The target is bacterial ribosome-binding factor A: MGLRQERLADEVRDVLAECFLGGKMSDPRLESVTITAVKISADLQLAYVYYRVYGDDKGEQAQKGLESAAGYLKKKLAKSLDVRRVPELKFFFDESIEHASRIEELLKKL

The starting design is this minibinder: SRKDEIIDYVTFKFMLFLYEVQKAKREGKSPEEVREIKRELIEKTLEEVKKNGVPEPYRKVLREVMEQ

Computed backbone of the complex, before any changes:
Amino acid sequence: MGLRQERLADEVRDVLAECFLGGKMSDPRLESVTITAVKISADLQLAYVYYRVYGDDKGEQAQKGLESAAGYLKKKLAKSLDVRRVPELKFFFDESIEHASRIEELLKKL
Amino acid sequence: SRKDEIIDYVTFKFMLFLYEVQKAKREGKSPEEVREIKRELIEKTLEEVKKNGVPEPYRKVLREVMEQ
């Protein structure tokens, strides 16, 4: 991942994480959401936003809430970032990070 | 390096595959419908990475993990 991707990923992560501090999101489906990681695609057009929820079985509810809030979150990014185009947001529950690590390990053995 | 770039790209495509499969489940599709969507996504994903120059050993691993 290039330096520009890493810097953009850090900036997106920071902006989004602040949106979820202290119950600032009005949608109750997002109350327990924590942003855990962001990865940016090579062409800088997609942001892979990983999140975790505290509480039993709230992941599907959170996923729907995040998808509904994507436009609002993109507007926050547009105001906070010095970029010509804000990346599209795709949200993944944090269990997916372990799957990514596994395939990376297998591919590195080649 | 080129190997690292290939690994990042393939990992990214795998994560998109997982996202789409989970999305189908969240939309309430039947297990049979999810299996069919998964099958179609596997072939689409493998064809796309092949078109973008991913070598066969990496495509084989990608197929194996998607099929699990």

Every structure and binding outcome here is a computed prediction, and none has been measured.

What would you expect Ile7Leu + Phe12Tyr + Tyr58Phe to do to binding, compared with the parent (the best design so far, initially the starting one)? The binder's Ile7 rests against target Glu104, Leu107 and Lys108, Phe12 against target Leu46 and Tyr48, and Tyr58 against target Leu107 and Leu110.

It probably weakens it. The variant has no reliable modelled placement, so the parent stays. Even conservative swaps may disturb a close fit, though none can be blamed individually.

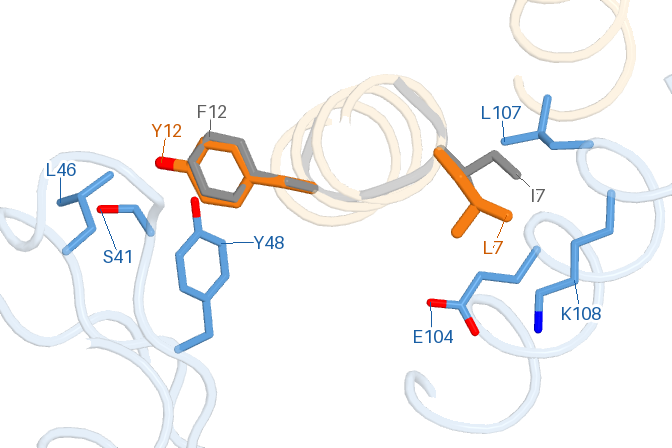
Phe12Tyr and Ile7Leu are overlaid on the parent's pose near target Tyr48 and Leu107, with old side chains gray, new ones orange and target residues blue. Each close-up shows one of several predicted models, with close polar atoms joined by dashes; only those that persist from model to model count as bonds in the text.

Does the Val10Ala + Thr11Asn + Tyr58Phe variant hold the target more tightly? Binder Val10 touches target Leu107, Thr11 meets target Ala100, Ile103 and Glu104, and Tyr58 covers target Leu107 and Leu110.

Seemingly not; its predicted grip loosens, and its position is uncertain. A smaller alanine and a more polar asparagine may cover this largely nonpolar target helix poorly.

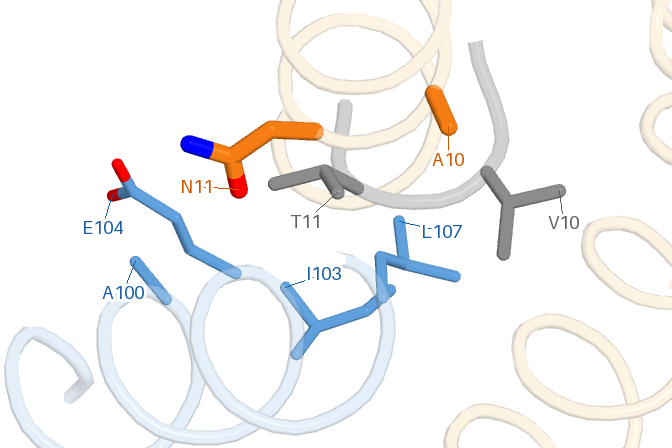
Thr11Asn and Val10Ala are shown with target Ala100, Ile103, Glu104 and Leu107.

How does binding shift, if at all, with Phe12Trp + Leu62Lys? Binder Phe12 lies on target Leu46 and Tyr48, while Leu62 only grazes target Ile103.

The prediction shifts sharply downward, with no dependable arrangement of the complex. Tryptophan may be too bulky here, or lysine may unsettle the binder's own helix packing.

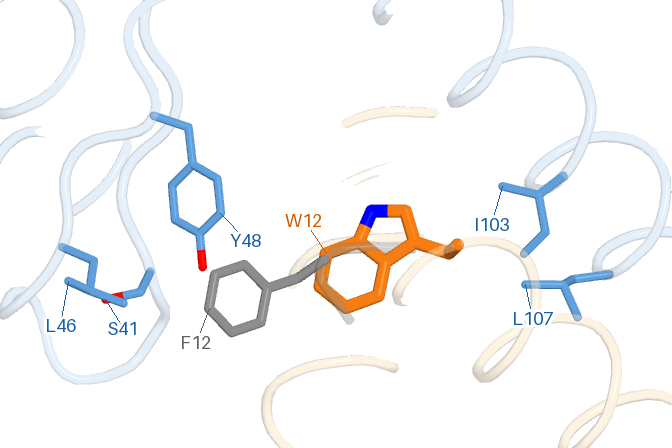
Phe12Trp is overlaid on the parent's pose beside target Ser41, Leu46 and Tyr48.

If the parent acquires Met15Asn + Tyr58Ala, which way does binding move? Its Met15 reaches target Tyr50, Ser96 and Ala100, and Tyr58 leans on target Leu107 and Leu110.

Downward, most likely, and the model cannot place this variant with confidence. Both swaps shorten side chains that cover the target, so lost nonpolar packing is a plausible cause.

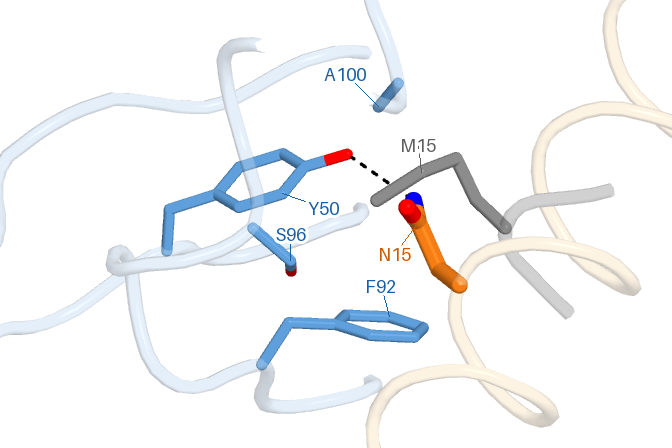
Met15Asn is shown among target Tyr50, Phe92, Ser96 and Ala100.

Is there any binding penalty from Leu16Asp? The binder's Leu16 just brushes target Phe92.

None; a gain is predicted, and this variant becomes the parent. Asp16 forms a salt bridge with target Lys90 and a backbone hydrogen bond with target Tyr48. Binder Phe12 trades target Leu46 for Lys39 and Ile40 and gains its own backbone hydrogen bond with Tyr48, while Met15 leaves target Tyr50. A carboxylate near a lysine probably contributes more than a leucine with little to touch.

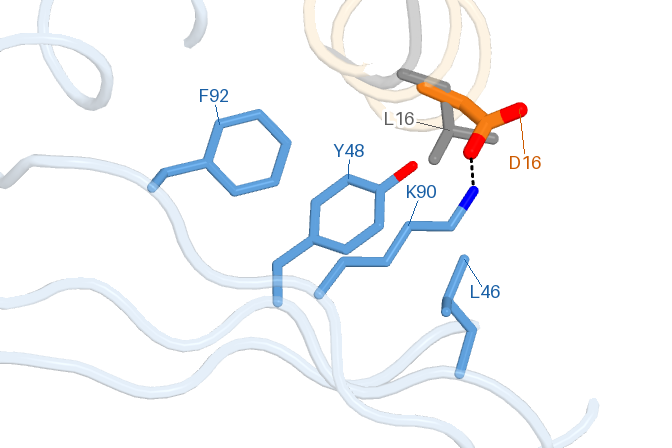
Leu16Asp is shown with target Leu46, Tyr48, Lys90 and Phe92.

Would Phe14Tyr + Val65Glu count as affinity maturation? Binder Phe14 sits against target His99 and Ile103, and Val65 also touches Ile103.

No, it erodes predicted affinity, and the parent stands. Tyr14 keeps the same partners. Glu65 forms a salt bridge with target Arg102 and contacts Ile103 and Leu106, while binder Asp16 loses its backbone hydrogen bond with target Tyr48. Placing a charge against nonpolar side chains may cost more than the salt bridge repays.

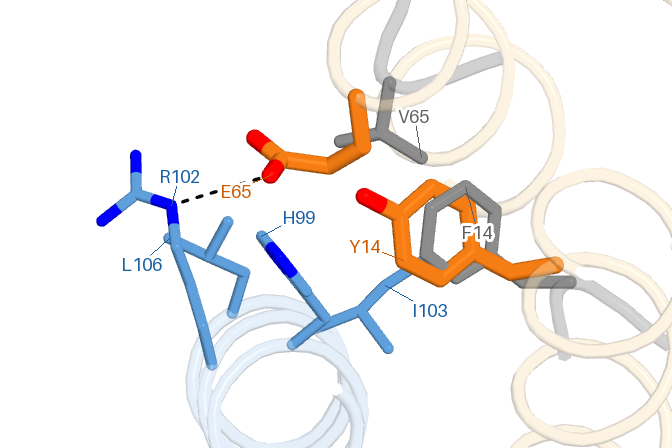
Val65Glu and Phe14Tyr are shown with target His99, Arg102, Ile103 and Leu106.

What do you expect from Asp16Pro + Lys50Glu + Pro57Glu? Binder Asp16 bonds with target Tyr48 and Lys90, Lys50 has no lasting partner on the target, and Pro57 touches target Leu110.

Probably much weaker binding, and no trustworthy pose emerges. Proline removes the charge that pairs with Lys90 and may kink the binder's first helix, although the other swaps could contribute.

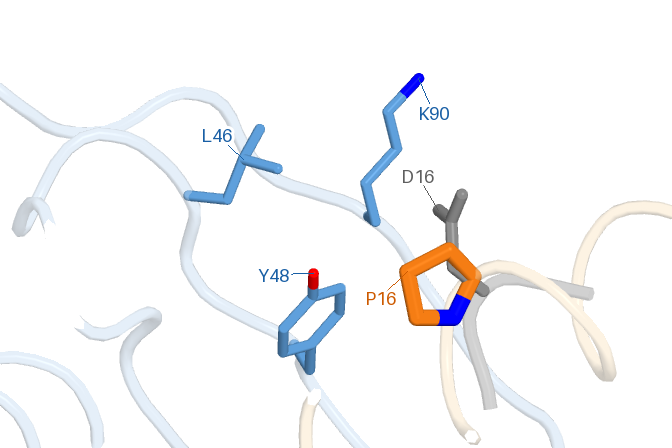
Asp16Pro is shown near target Leu46, Tyr48 and Lys90.

Does the Arg39Glu variant grip the target more tightly? Arg39, in the binder's second helix, makes no consistent contact with the target.

Seemingly not; its predicted grip stays similar, and the swap is not kept. Glu39 also stays clear of the target, which likely explains why reversing the charge matters so little.

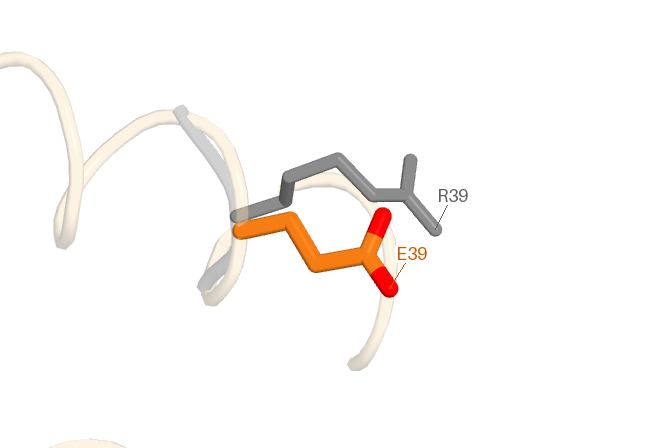
Arg39Glu is shown with no target residue close enough to draw.

Can you tell how binding shifts with Phe12Gln + Met15Phe + Tyr19Arg? Binder Phe12 contacts target Lys39, Ile40, Ser41 and Tyr48. Met15 nestles among target Tyr48, Phe92, Ser96, His99 and Ala100, and Tyr19 hydrogen-bonds to target Glu67 while resting on Lys90 and Phe92.

It shifts far downward in the prediction, leaving the binding geometry unresolved. Losing the rings at 12 and 19 while putting a rigid one in place of methionine plausibly spoils the fit.

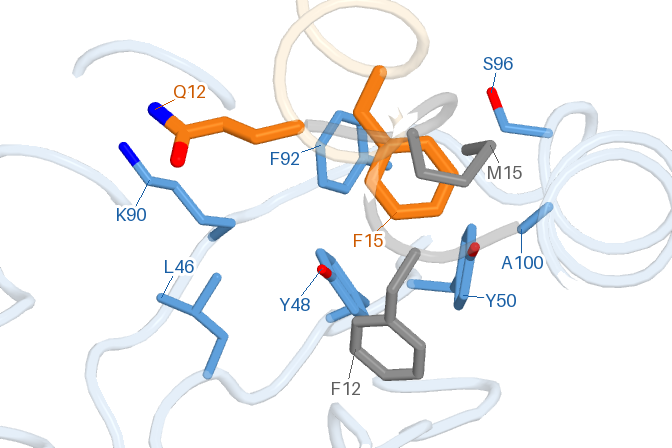
Met15Phe and Phe12Gln are shown with target Leu46, Tyr48, Tyr50 and Phe92.

Suppose the parent takes on Val10Leu + Thr11Lys + Asp16Ser: where does binding go? Its Val10 touches target Leu107, Thr11 fits against target Ala100, Ile103 and Glu104, and Asp16 bonds with target Tyr48 and Lys90.

Steeply downward, most likely, with no convincing model of the complex. Longer side chains may crowd the target helix, and serine cannot form the salt bridge.

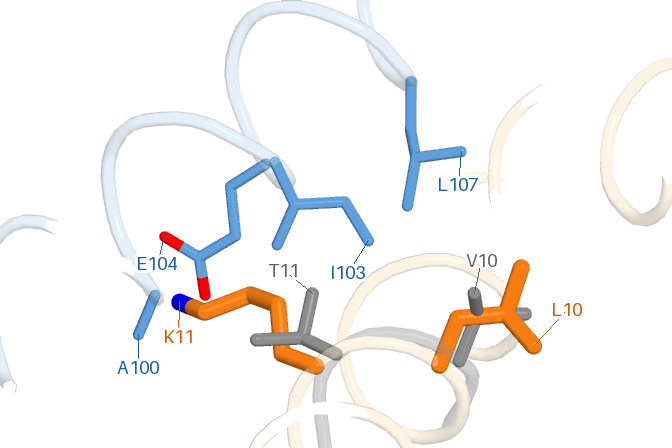
Thr11Lys and Val10Leu are overlaid on the parent's pose beside target Ala100, Ile103, Glu104 and Leu107.

Does Asp8Glu + Phe14Tyr carry a binding penalty? Binder Asp8 lies near the similarly charged target Glu104, and Phe14 rests on target His99 and Ile103.

No, the prediction improves, and both swaps pass into the new parent. Glu8 hydrogen-bonds to target Gln5, Tyr14 keeps the old contacts, and binder Gln68 gains a hydrogen bond to target Arg102. The longer acid may escape repulsion by reaching a new partner, though its effect is not isolated. Tyr14 appears tolerable, which points to Val65Glu as the trouble in the earlier pairing.

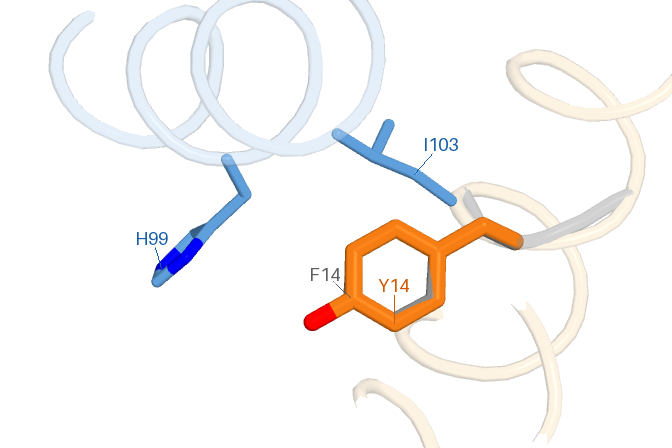
Phe14Tyr is shown against target His99 and Ile103.

Is Tyr9Leu + Glu20Asp + Glu64Ala an affinity-maturing change? Binder Glu20 forms a salt bridge with target Lys90, while Tyr9 and Glu64 have no stable target partners.

Yes, predicted affinity rises greatly, and this becomes the parent. None of the new side chains holds a steady contact with the target. Binder Asp16 now lies against target Tyr48 and Tyr19 reaches target Phe91, but Phe12 and Asp16 lose their backbone hydrogen bonds with Tyr48. These contacts do not explain so large a gain; leucine and alanine may help by stabilizing the binder's helices.

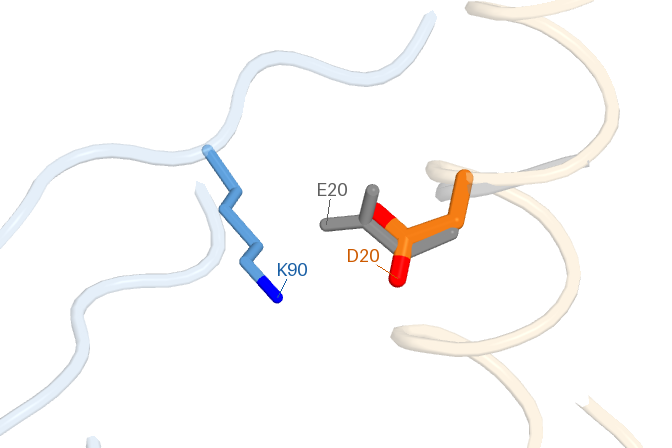
Glu20Asp is shown with target Lys90.

What is Glu8Phe + Phe12Met + Leu18Val likely to do to binding? Binder Glu8 hydrogen-bonds to target Gln5, Phe12 spans target Lys39, Ile40, Ser41 and Tyr48, and Leu18 touches target His99.

It probably weakens it a great deal. Phe8 meets target Met1 in place of the hydrogen bond, Met12 retains only Tyr48, and Val18 scarcely reaches His99. The combined loss of packing and polar contact is a likely reason.

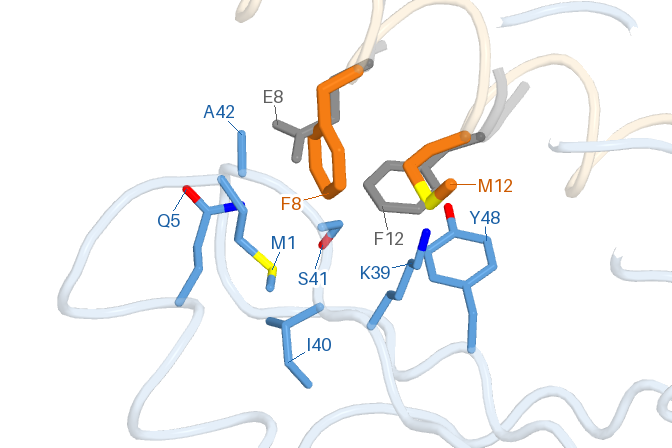
Phe12Met and Glu8Phe are shown with target Met1, Gln5, Lys39, Ile40, Ser41 and Tyr48.

Does the Asp16Ser + Lys60Gln variant hold on more tightly? Binder Asp16 touches and hydrogen-bonds to target Tyr48 and pairs with target Lys90, whereas Lys60 has no regular target contact.

Seemingly not; its modelled grip is far looser. Ser16 makes a hydrogen bond to Lys90 and a backbone one with Tyr48, binder Phe12 regains its backbone bond with Tyr48, and Gln60 stays off the target. Neutral hydrogen bonds appear to be a poor substitute for the salt bridge, though an indirect effect of Gln60 remains possible.

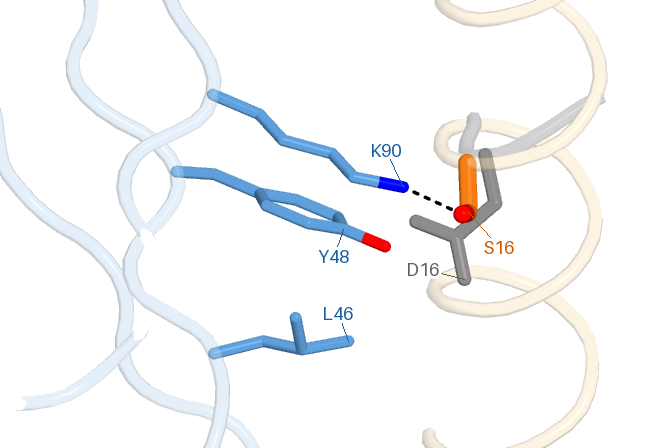
Asp16Ser is shown with target Leu46, Tyr48 and Lys90.

Which way, if any, does binding shift with Val61Phe? Val61, in the binder's third helix, sits among target Leu106, Leu107 and Leu110.

The computed shift is strongly downward. Phe61 keeps those leucines and adds target Ile103, and binder Tyr14 gains a hydrogen bond to target His99. However, binder Thr11 loses target Ile103, Met15 loses Tyr48 and Leu18 loses His99. The large ring probably wedges the binder's first helix out of its close fit.

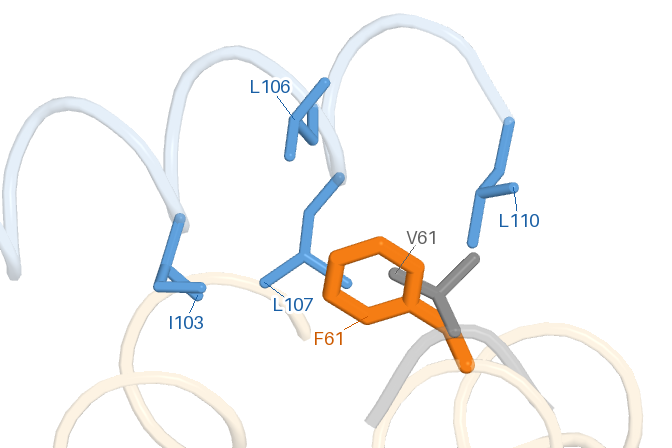
Val61Phe is shown among target Ile103, Leu106, Leu107 and Leu110.

If the parent gains Phe12His + Tyr14Phe + Asp16Ala, which direction does binding take? Its Phe12 covers target Lys39, Ile40, Ser41 and Tyr48, Tyr14 lies on target His99 and Ile103, and Asp16 engages target Tyr48 and Lys90.

Far downward, most likely. His12 touches Leu46 and Tyr48 and hydrogen-bonds to the latter, Phe14 keeps the same partners, and Ala16 has none. Binder Tyr19 also loses target Phe91. The missing salt bridge and reduced packing at 12 are likelier causes than the return to Phe14.

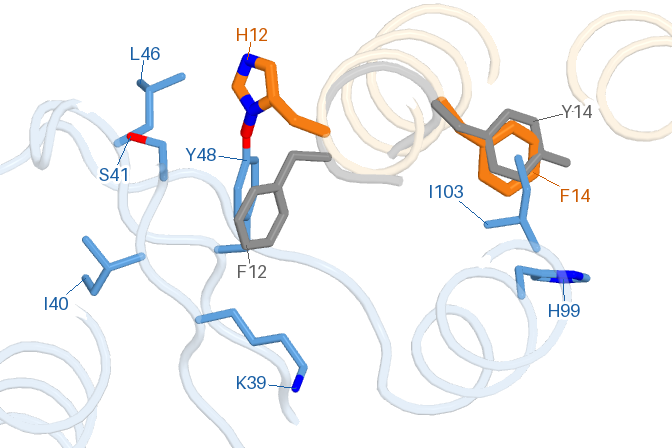
Phe12His and Tyr14Phe are shown with target Leu46, Tyr48, His99 and Ile103.

Any cost to binding from Glu8Ser + Thr11Leu? Binder Glu8 hydrogen-bonds to target Gln5, and Thr11 tucks against target Ala100, Ile103 and Glu104.

Yes, a heavy penalty is predicted. Ser8 has no steady partner, and Leu11 exchanges Ala100 for Leu107. Binder Ile7 loses target Glu104, Phe12 loses Lys39 and Tyr14 loses His99. Leucine may be too large for this spot, while serine is probably too short to reach Gln5.

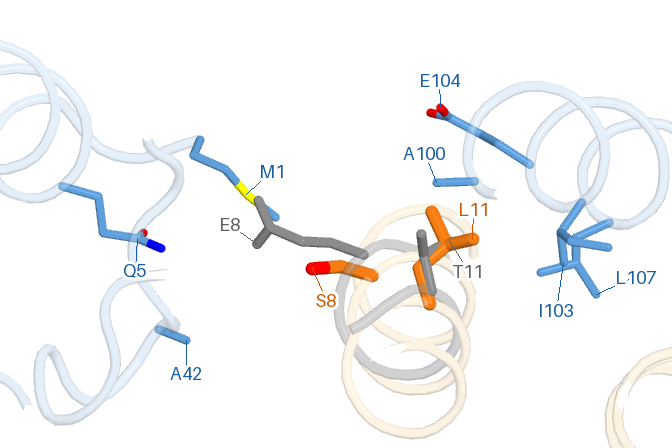
Thr11Leu and Glu8Ser are shown with target Gln5, Ala100, Ile103, Glu104 and Leu107.

The best design overall carries Asp8Glu + Tyr9Leu + Phe14Tyr + Leu16Asp + Glu20Asp + Glu64Ala. It has a confidently modelled interface and is predicted to bind far better than the starting design.

Its sequence is: SRKDEIIELVTFKYMDFLYDVQKAKREGKSPEEVREIKRELIEKTLEEVKKNGVPEPYRKVLRAVMEQ

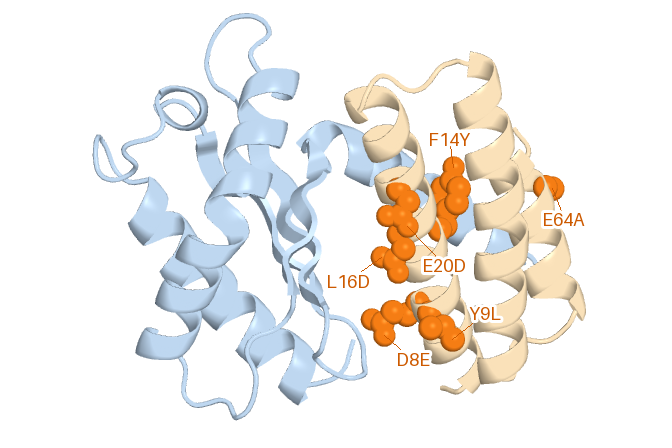
The final complex shows the target in pale blue, the binder in pale orange and the side chains changed from the start as orange spheres.

The predictions favor close, mostly nonpolar packing along the target helix from His99 to Leu107 and on to Leu110. Binder Ile7, Val10, Thr11, Tyr14 and Leu18 supply it from the first helix, and Pro57, Tyr58, Val61 and Val65 from the third. Compact side chains seem to suit 11 and 61, and either phenylalanine or tyrosine fits 14.

Against the target's strands, the models favor phenylalanine at binder position 12, flexible methionine at 15, aspartate at 16 to pair with target Lys90, and tyrosine at 19 to lie on target Phe92 and hydrogen-bond to Glu67. Around the edges, binder Glu8 reaches target Gln5, Arg26 pairs with Glu67, and Lys3 bonds to the backbone of Lys108 and Leu110.

The predictions argue against extra bulk at 61 and, less directly because those swaps came in groups, against enlarging Thr11, replacing Phe12 or Met15, removing the acid at 16 or putting a charge at 65. An added contact can come with weaker predicted binding, and positions outside the interface are worth exploring too.